# A nanobody against a DUF3848 domain-containing protein

The target, a DUF3848 domain-containing protein from Bacillota: MDENVIEIKKQVRKIIELLEQRIILEPNRPILKTLYDRYMKAEEIISSNEDISKIMISGGCRAYLDAFSDYMNPLLGEMDKAEKMLSNLKK

The starting nanobody: EVQLVESGGGLVQPGRSLTLSCAASGFTISSYASGWYRQAPGKQRELVAAIARTVTIYADSVKGRFTISRDNAKNSIYLQMNSLRPEDTALYYCAAFDFSEFRFYWGQGTQVTVSS

The two are predicted to dock like this:
């Protein structure tokens, strides 16, 4: 597995864990389910060695900021890292 | 059928300890985010402690006094409650969150009353 793909897989798993923690605290926020489903699909794509162009996590930070105002939340920063990693891999 | 059965509640004096137990059946507890919630009279149900994968989460009001644990072999979770205060008086619920169905499963609750 490519070193860059290994790193984005780790980042995606980290975000899934953060999303799970956040969902337990705010289970009635639909955007959290949306983000969770996107990252779970991303992890599936990577683990199955599917074409990474199928990963659809871009726009997640914007969707988060449209729904929440906690700009310093680590989840936002981690999602930003993953979106940048994916953009770099797709070049 | 998914079931969660709590036990260990009771009446205790301030400063004492209790251990709550929750036995899960119909599913594997380690595959879910699971934990304890409580509801005091006139208040909203609130998270007390939970385990999500490898991470434990505690409400600020119980940090340092309560400890959650999971025994996968017994398919159970526990809440060790030390230094109990009258403010901990509540109905305590065991809960598990199914991320694939995106829903909670709840136990029936066990009453904890802290009073002199």
């Amino acid at each position: 597995m490519d070193e860059n793909v290994i790193e984005i897989k780790k980042q995606v798993r980290k975000i899934i864990e953060l999303l799970e923690q956040r969902i337990i605290l705010e289970p009635n926020r639909p955007i959290l389910k949306t983000l969770y489903d996107r990252y779970m699909k991303a992890e599936e794509i990577i683990s199955s060695n599917e074409d990474i162009s199928k990963i659809m996590i871009s726009g997640g930070c914007r969707a988060y900021l449209d729904a929440f105002s906690d700009y310093m939340n680590p989840l936002l920063g981690e999602m930003d890292k993953a979106e940048k990693m994916l953009s770099n891999l797709k070049k | 059928e998914v079931q969660l059965v709590e036990s260990g509640g009771g009446l205790v004096q301030p400063g004492r300890s209790l251990t709550l137990s929750c036995a899960a059946s119909g599913f594997t507890i380690s595959s879910y985010a699971s934990g304890w919630y409580r509801q005091a009279p006139g208040k909203q149900r609130e998270l007390v402690a939970a385990i999500a994968r490898t991470v434990t989460i505690y409400a600020d009001s119980v940090k340092g006094r309560f400890t959650i644990s999971r025994d996968n072999a017994k398919n159970s979770i526990y809440l060790q409650m030390n230094s109990l205060r009258p403010e901990d008086t509540a109905l305590y619920y065991c809960a598990a969150f199914d991320f694939s169905e995106f829903r909670f499963y709840w136990g029936q609750g066990t009453q904890v009353t802290v009073s002199s």

The site is mostly helical and mixes charged with hydrophobic side chains. From the binder's CDR2 loop, Arg53 lies against target Glu17 and forms a salt bridge with Glu20, while Val55 and Ile57 rest on target Gln21. CDR3 supplies phenylalanines: Phe97 meets target Ile23, Phe99 covers target Glu20, Ile23 and Tyr36, Phe102 spans target Ile23 and Lys33, and Phe104 reaches Pro27 in a target loop.

Every structure and binding verdict here comes from a computed prediction, not a measurement. Numbering is sequential along each chain, without an antibody scheme. Swaps are always in the binder, and each trial starts from the parent, the best design so far.

## The CDR3 rings and target Ile23

Trial 1 swaps Ala33 to Leu, Arg53 to Lys and Phe104 to Tyr, and predicted binding is greatly reduced. No reliable complex emerges, so there are no new contacts to read. In the parent, Ala33 of CDR1 only grazes target Ile24. Leucine may crowd that spot, or lysine may replace arginine poorly at target Glu20.

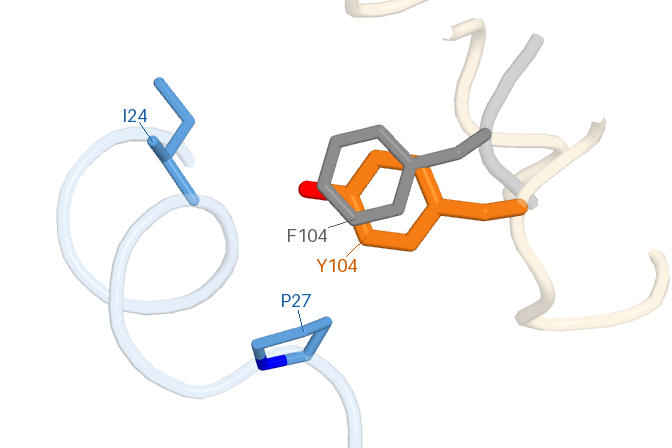
Phe104 to Tyr beside target Ile24 and Pro27, with the old side chain gray, the new one orange and target residues blue. Here and below, any dashes link polar atoms that lie close in one sampled model; the discussion ignores those that don't recur across predictions.

In trial 2, Val55 to Ile, Phe97 to Tyr and Phe102 to Met are expected to reduce affinity. Ile55 adds target Glu17 and Tyr97 adds target Pro27, but Met102 lets go of target Ile23, and Arg53 comes off Glu17. The added packing apparently does not repay the losses.

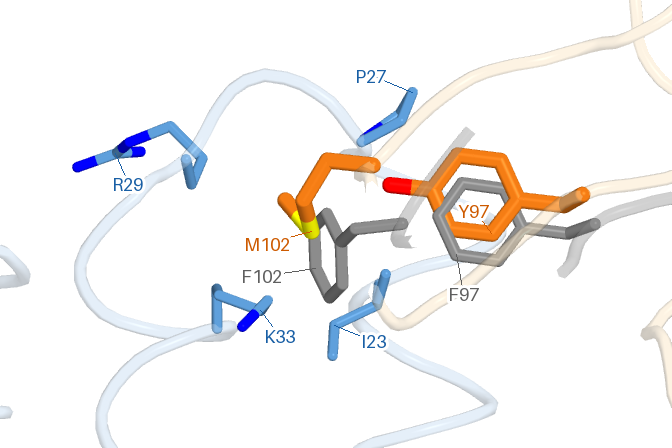
Phe102 to Met and Phe97 to Tyr, with target Ile23, Pro27, Arg29 and Lys33.

Trial 3 combines Arg53 to Leu, Phe97 to Ile and Phe104 to Tyr, a set predicted to be very harmful. The binder cannot be placed with confidence. Leucine has no charge to offer target Glu20, and isoleucine removes a ring from beside target Ile23; either could matter.

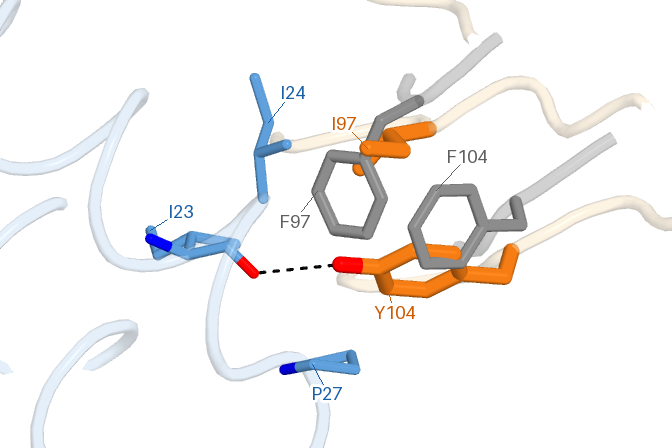
Phe104 to Tyr and Phe97 to Ile near target Ile23, Ile24 and Pro27.

With Ser31 to Lys, Ile57 to Leu and Phe102 to Met, trial 4 lowers predicted binding. Position 31 still has no steady partner, Leu57 keeps target Gln21, and Met102 adds target Pro27 to Ile23 and Lys33. Binder Thr54 gains a hydrogen bond to target Glu17 and Phe99 reaches target Ile24, while Arg53 again leaves Glu17. These contacts do not readily explain the decline.

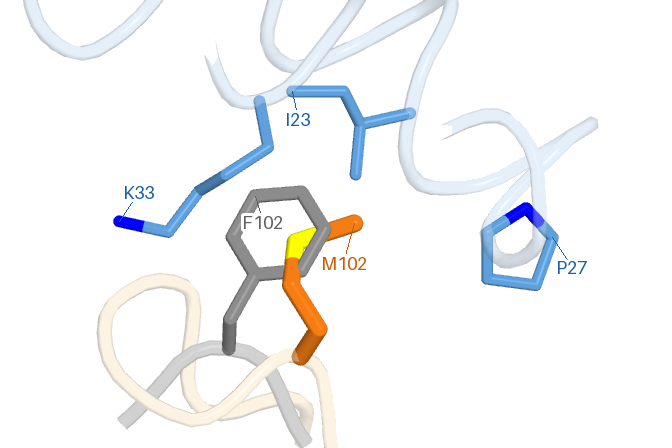
Phe102 to Met among target Ile23, Pro27 and Lys33.

Trial 5 makes Ile57 to Val, Phe97 to Met, Phe99 to Tyr and Phe102 to Leu, and expected affinity falls steeply. There is no trustworthy pose. All the rings around target Ile23 change at once, which plausibly spoils their joint fit even though the replacements remain largely hydrophobic.

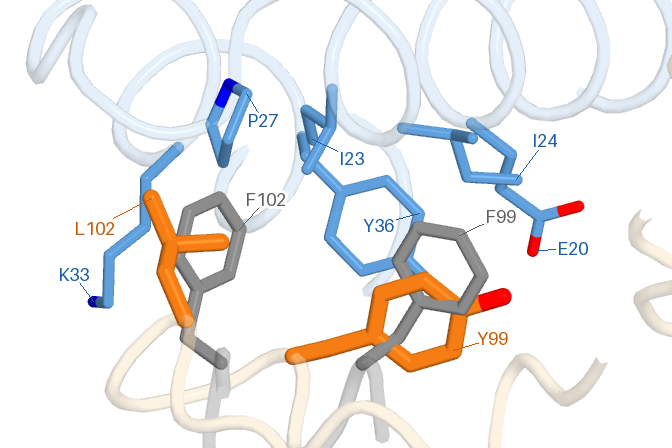
Phe102 to Leu and Phe99 to Tyr, with target Glu20, Ile23, Lys33 and Tyr36.

Ala33 to Phe, Ile57 to Asp, Phe97 to Arg and Phe102 to Leu, in trial 6, sharply reduce predicted binding. The complex is too uncertain to inspect. Charges replace hydrophobic groups that lay on target Gln21 and Ile23, and burying a charge without a partner is usually costly.

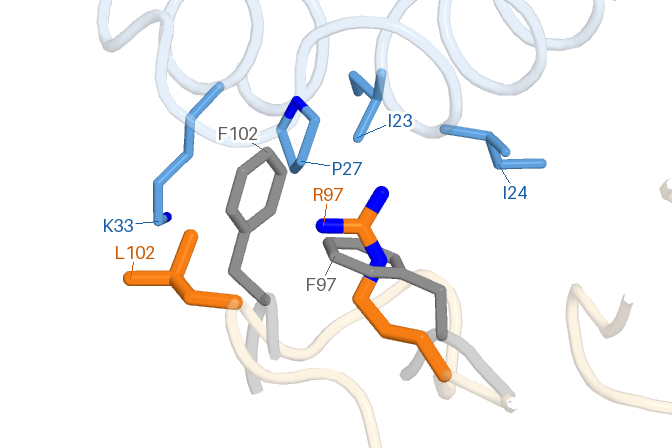
Phe102 to Leu and Phe97 to Arg, laid onto the parent's pose near target Ile23, Ile24, Pro27 and Lys33.

Trial 7 brings Arg53 to Phe, Val55 to Thr, Phe99 to Asp and Phe102 to Tyr, and is expected to reduce affinity severely. Again the placement is unresolved. Target Glu20 would lose its positive partner and gain a negative neighbor at binder position 99, a likely source of repulsion.

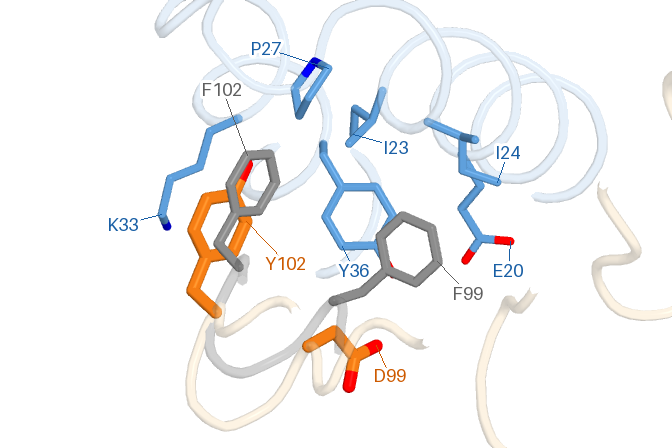
Phe102 to Tyr and Phe99 to Asp, overlaid on the parent's pose by target Glu20, Ile23, Lys33 and Tyr36.

Trial 8, still working from the starting design, swaps Ile29 to Leu, Ile57 to Leu, Phe97 to Tyr and Glu101 to Val, and predicted binding is improved. Leu57 trades target Gln21 for Ile24, which Tyr97 and Phe99 now also touch while keeping target Ile23. Phe102 leaves Ile23 to lie along target Lys33, Tyr36 and Asp37. Positions 29 and 101 make no steady contact before or after.

Better burial of hydrophobic Ile24 is a reasonable explanation. However, Leu57 and Tyr97 each appeared earlier in a losing set containing Met102, and no swap is isolated here. All four carry forward into the new parent.

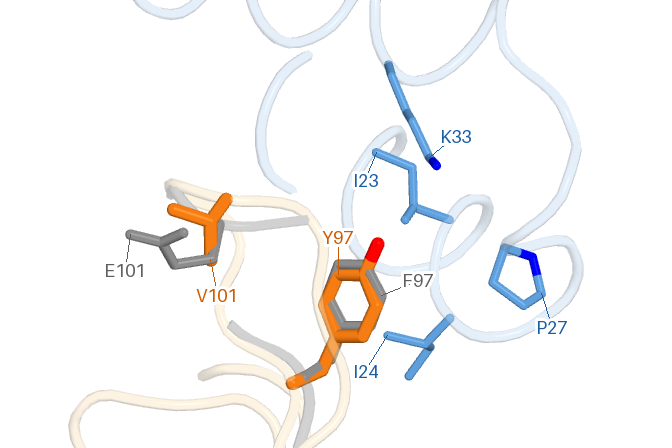
Phe97 to Tyr and Glu101 to Val, with target Ile23, Ile24, Pro27 and Lys33.

## The flanks at target Glu20 and Tyr36

In trial 9, Arg53 to His, Leu57 to Ile and Phe99 to Arg are predicted to be strongly harmful. No dependable pose results. The parent's Phe99 sits among target Glu20, Ile23, Ile24 and Tyr36, a largely nonpolar setting that probably suits a ring better than a charge, even with glutamate nearby.

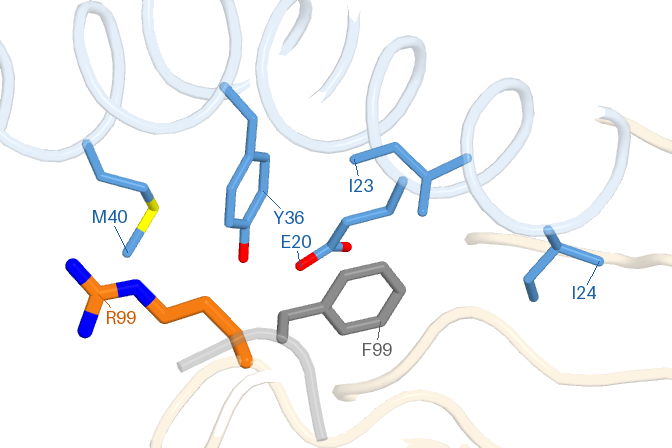
Phe99 to Arg amid target Glu20, Ile23, Ile24, Tyr36 and Met40.

Trial 10 takes Arg53 to His, Leu57 to Phe and Phe102 to Leu, and modelled binding drops a long way. With no settled complex, the cause is conjecture. Histidine is short and mostly neutral, a weak substitute in the salt bridge to target Glu20, and the side chains facing target Ile24 and Tyr36 change shape too.

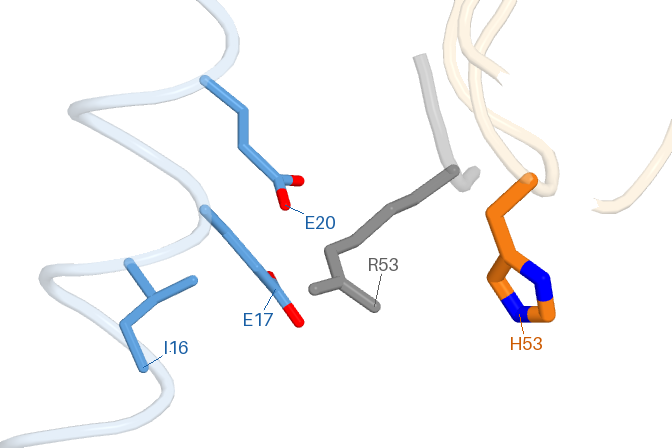
Arg53 to His, placed on the parent's pose beside target Ile16, Glu17 and Glu20.

Ser31 to Thr, Tyr97 to Phe and Phe102 to Met make up trial 11, where predicted binding is much reduced. Thr31, like serine, has no steady contact. Phe97 keeps target Ile23 but exchanges Ile24 for Pro27, and Met102 keeps target Lys33 but gives up Tyr36 and Asp37 for Ile23. Arg53 slips off target Glu17, as in the other Met102 variants. Much of trial 8's rearrangement is undone, which may account for the loss.

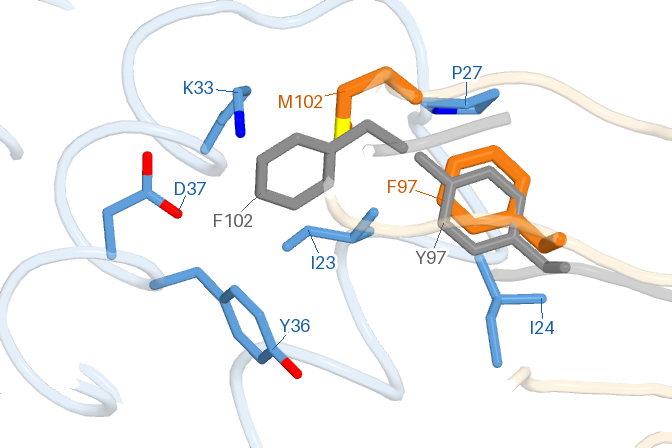
Phe102 to Met and Tyr97 to Phe, with target Ile23, Ile24, Pro27, Lys33, Tyr36 and Asp37.

Trial 12 swaps Ala33 to Leu, Arg53 to Lys, Val55 to Thr and Phe99 to Tyr, at a large cost in expected affinity. The binder shifts on the site. Leu33 lands on target Ile23, and Lys53 lies on target Met40 without the salt bridge. Target Glu20 instead takes backbone hydrogen bonds from binder Thr54 and Thr55. Tyr99 keeps target Tyr36, meets Lys33 and hydrogen-bonds to Asp37, but abandons Glu20, Ile23 and Ile24. Binder Phe102 loses Tyr36 and Asp37. The new hydrogen bonds seem poor compensation.

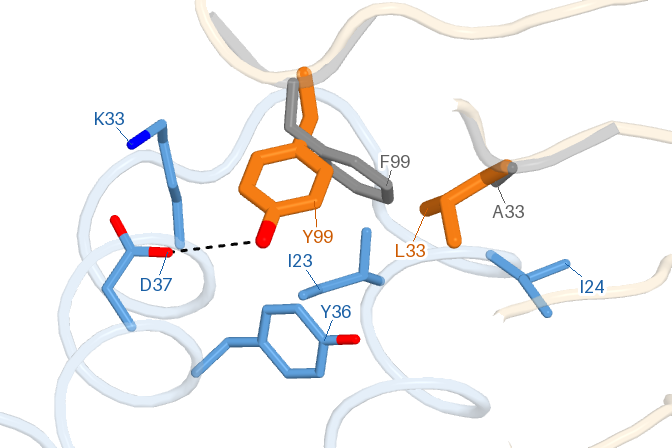
Phe99 to Tyr and Ala33 to Leu, with the old binder laid onto the new pose by target Ile23, Ile24, Lys33, Tyr36 and Asp37.

For trial 13, the swaps are Ala33 to Val, Ala50 to Met, Val55 to Ala and Phe102 to Pro, and predicted binding falls sharply. Val33 and Met50 press on target Ile24 where the alanines only brushed it, though Phe99 loses that contact. Ala55 trades target Gln21 for Glu17, to which binder Thr54 now hydrogen-bonds. Pro102 holds nothing steadily, so losing the ring along target Lys33, Tyr36 and Asp37 is a likely contributor.

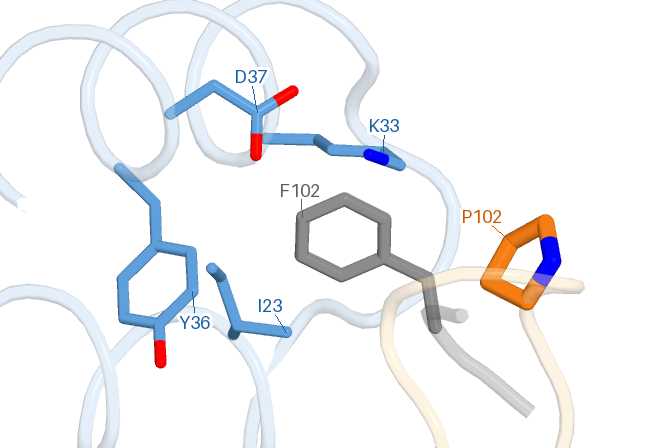
Phe102 to Pro, with target Ile23, Lys33, Tyr36 and Asp37.

## CDR2 and CDR3 across the target helix

Trial 14 combines Ala52 to Gly, Arg53 to Ala, Tyr97 to Arg and Phe104 to Tyr, and is predicted to be very harmful. No credible complex forms in the model. The CDR2 swaps remove a light touch on target Ile24 and the charge paired with Glu20, while Arg97 would face the target's isoleucines, probably a poor match.

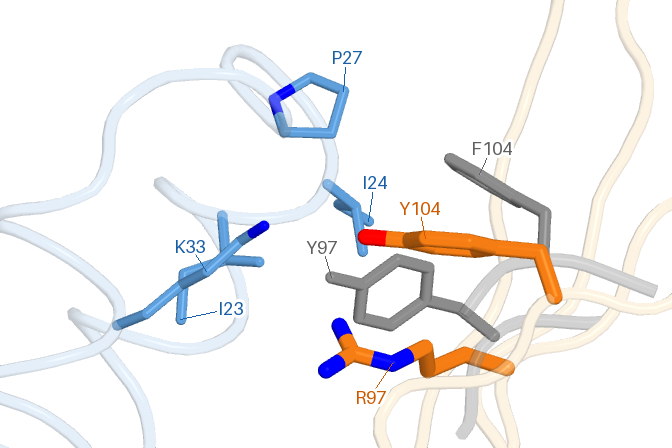
Tyr97 to Arg and Phe104 to Tyr, superposed on the parent's pose near target Ile23, Ile24, Pro27 and Lys33.

With Arg53 to Gly, Val55 to Lys, Leu57 to Val and Phe102 to Pro, trial 15 greatly reduces expected affinity. The binder's position is uncertain, perhaps because both flanks suffer together: target Glu20 loses its arginine partner, and target Tyr36 its neighboring ring.

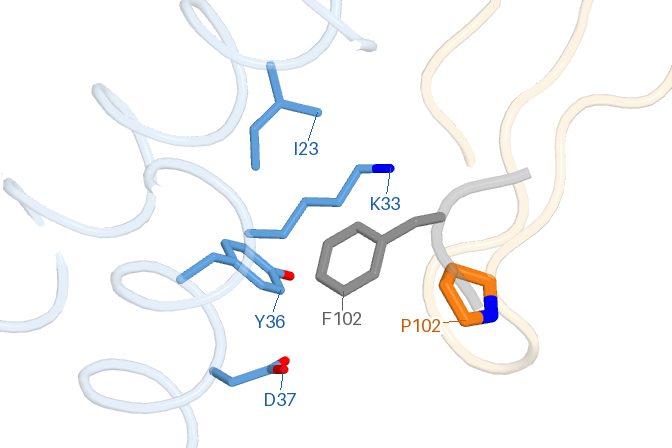
Phe102 to Pro, laid onto the parent's pose beside target Ile23, Lys33, Tyr36 and Asp37.

In trial 16, Arg53 to Lys, Val55 to Asp, Phe99 to Met and Phe102 to Asp leave predicted binding far weaker. There is no reliable pose to examine. In the parent's geometry, Asp102 would sit near target Asp37 and Asp55 beside a helix bearing glutamates, so repulsion may compound the loss of aromatic packing.

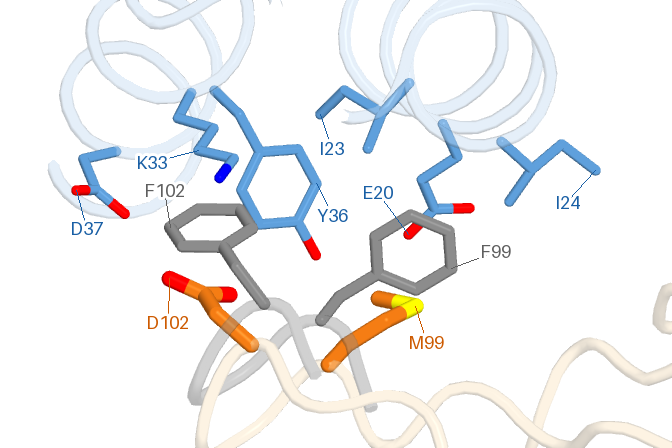
Phe99 to Met and Phe102 to Asp, overlaid on the parent's pose with target Glu20, Ile23, Ile24, Lys33, Tyr36 and Asp37.

Trial 17 takes Ser31 to Asn, Ala52 to Val and Phe104 to Tyr, and is expected to enhance affinity greatly. Where Ala52 only grazed target Ile24, Val52 nestles against Glu20, Gln21 and Ile24. Next door, Arg53 gains a salt bridge to target Glu17, and Leu57 extends to target Leu25. Asn31 has no steady partner, and Tyr104 merely brushes target Ile24 and Pro27, loosening the old Pro27 contact.

The contacts suggest that valine fills a gap and seats CDR2 more snugly, though it is not tested alone. All three swaps pass into the new parent.

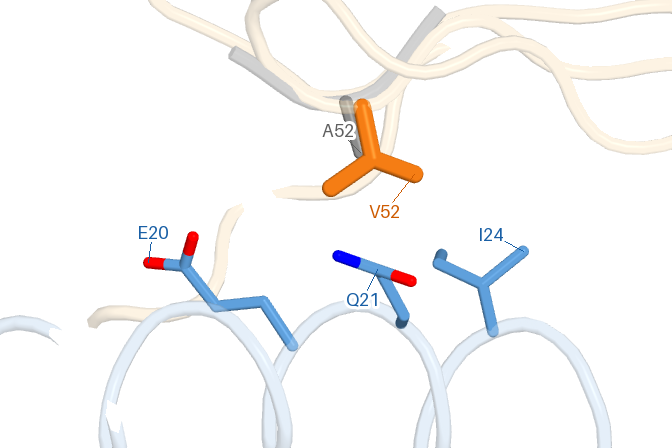
Ala52 to Val against target Glu20, Gln21 and Ile24.

Trial 18 swaps Arg53 to Lys, Leu57 to Lys, Phe99 to Tyr and Tyr104 to Leu, and predicted binding is heavily reduced. No convincing pose remains. Lys57 would put a charge where leucine covered target Gln21, Ile24 and Leu25, and Lys53 may not span target Glu17 and Glu20 as arginine's broad guanidinium group does.

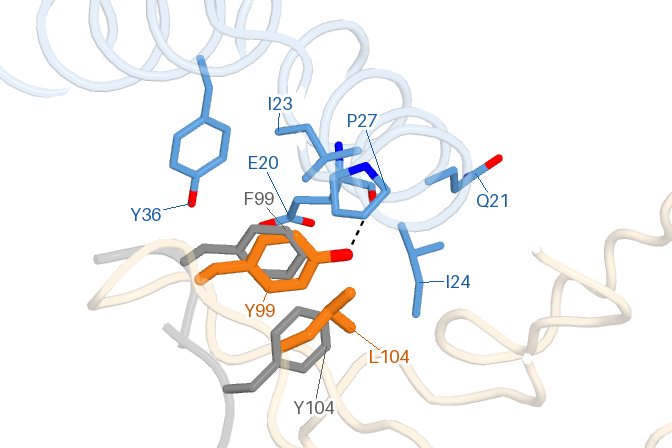
Phe99 to Tyr and Tyr104 to Leu, with target Glu20, Ile23, Ile24, Pro27 and Tyr36.

## The whole interface

The best design comes from trial 17, with predicted binding far above the start. It carries Ile29 to Leu, Ser31 to Asn, Ala52 to Val, Ile57 to Leu, Phe97 to Tyr, Glu101 to Val and Phe104 to Tyr, and its interface is modelled with confidence.

Its sequence: EVQLVESGGGLVQPGRSLTLSCAASGFTLSNYASGWYRQAPGKQRELVAAIVRTVTLYADSVKGRFTISRDNAKNSIYLQMNSLRPEDTALYYCAAYDFSVFRYYWGQGTQVTVSS

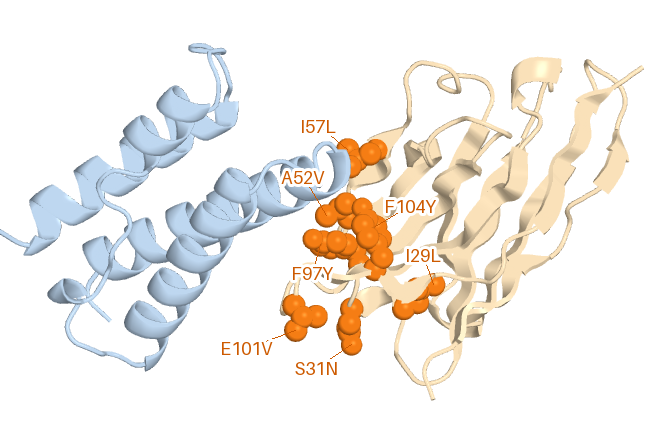
The final complex, with the target pale blue, the binder pale orange and side chains that differ from the start as orange spheres.

The predictions favor a close hydrophobic cover over target Ile23 and Ile24. In the binder, that means a compact valine at 52, a leucine at 57 reaching target Leu25, tyrosine at 97 and phenylalanine at 99. A small Ala33 beside target Ile24 and Val55 on target Gln21 complete the packing.

On the flanks, they favor arginine at 53, pairing with target Glu17 and Glu20 despite the like charge of nearby target Arg13, and phenylalanine at 102 along target Lys33, Tyr36 and Asp37. Every trial replacing binder Arg53, Phe99 or Phe102 reduces predicted binding, even with similar side chains, although other swaps always come along. Binder positions 29, 31, 101 and 104 end with little or no contact, so their roles remain open.

The predictions argue against charges in the hydrophobic cover, acidic side chains near the target's carboxylates, extra bulk at binder position 33, and giving up the arginine salt bridges or the central rings for contacts elsewhere.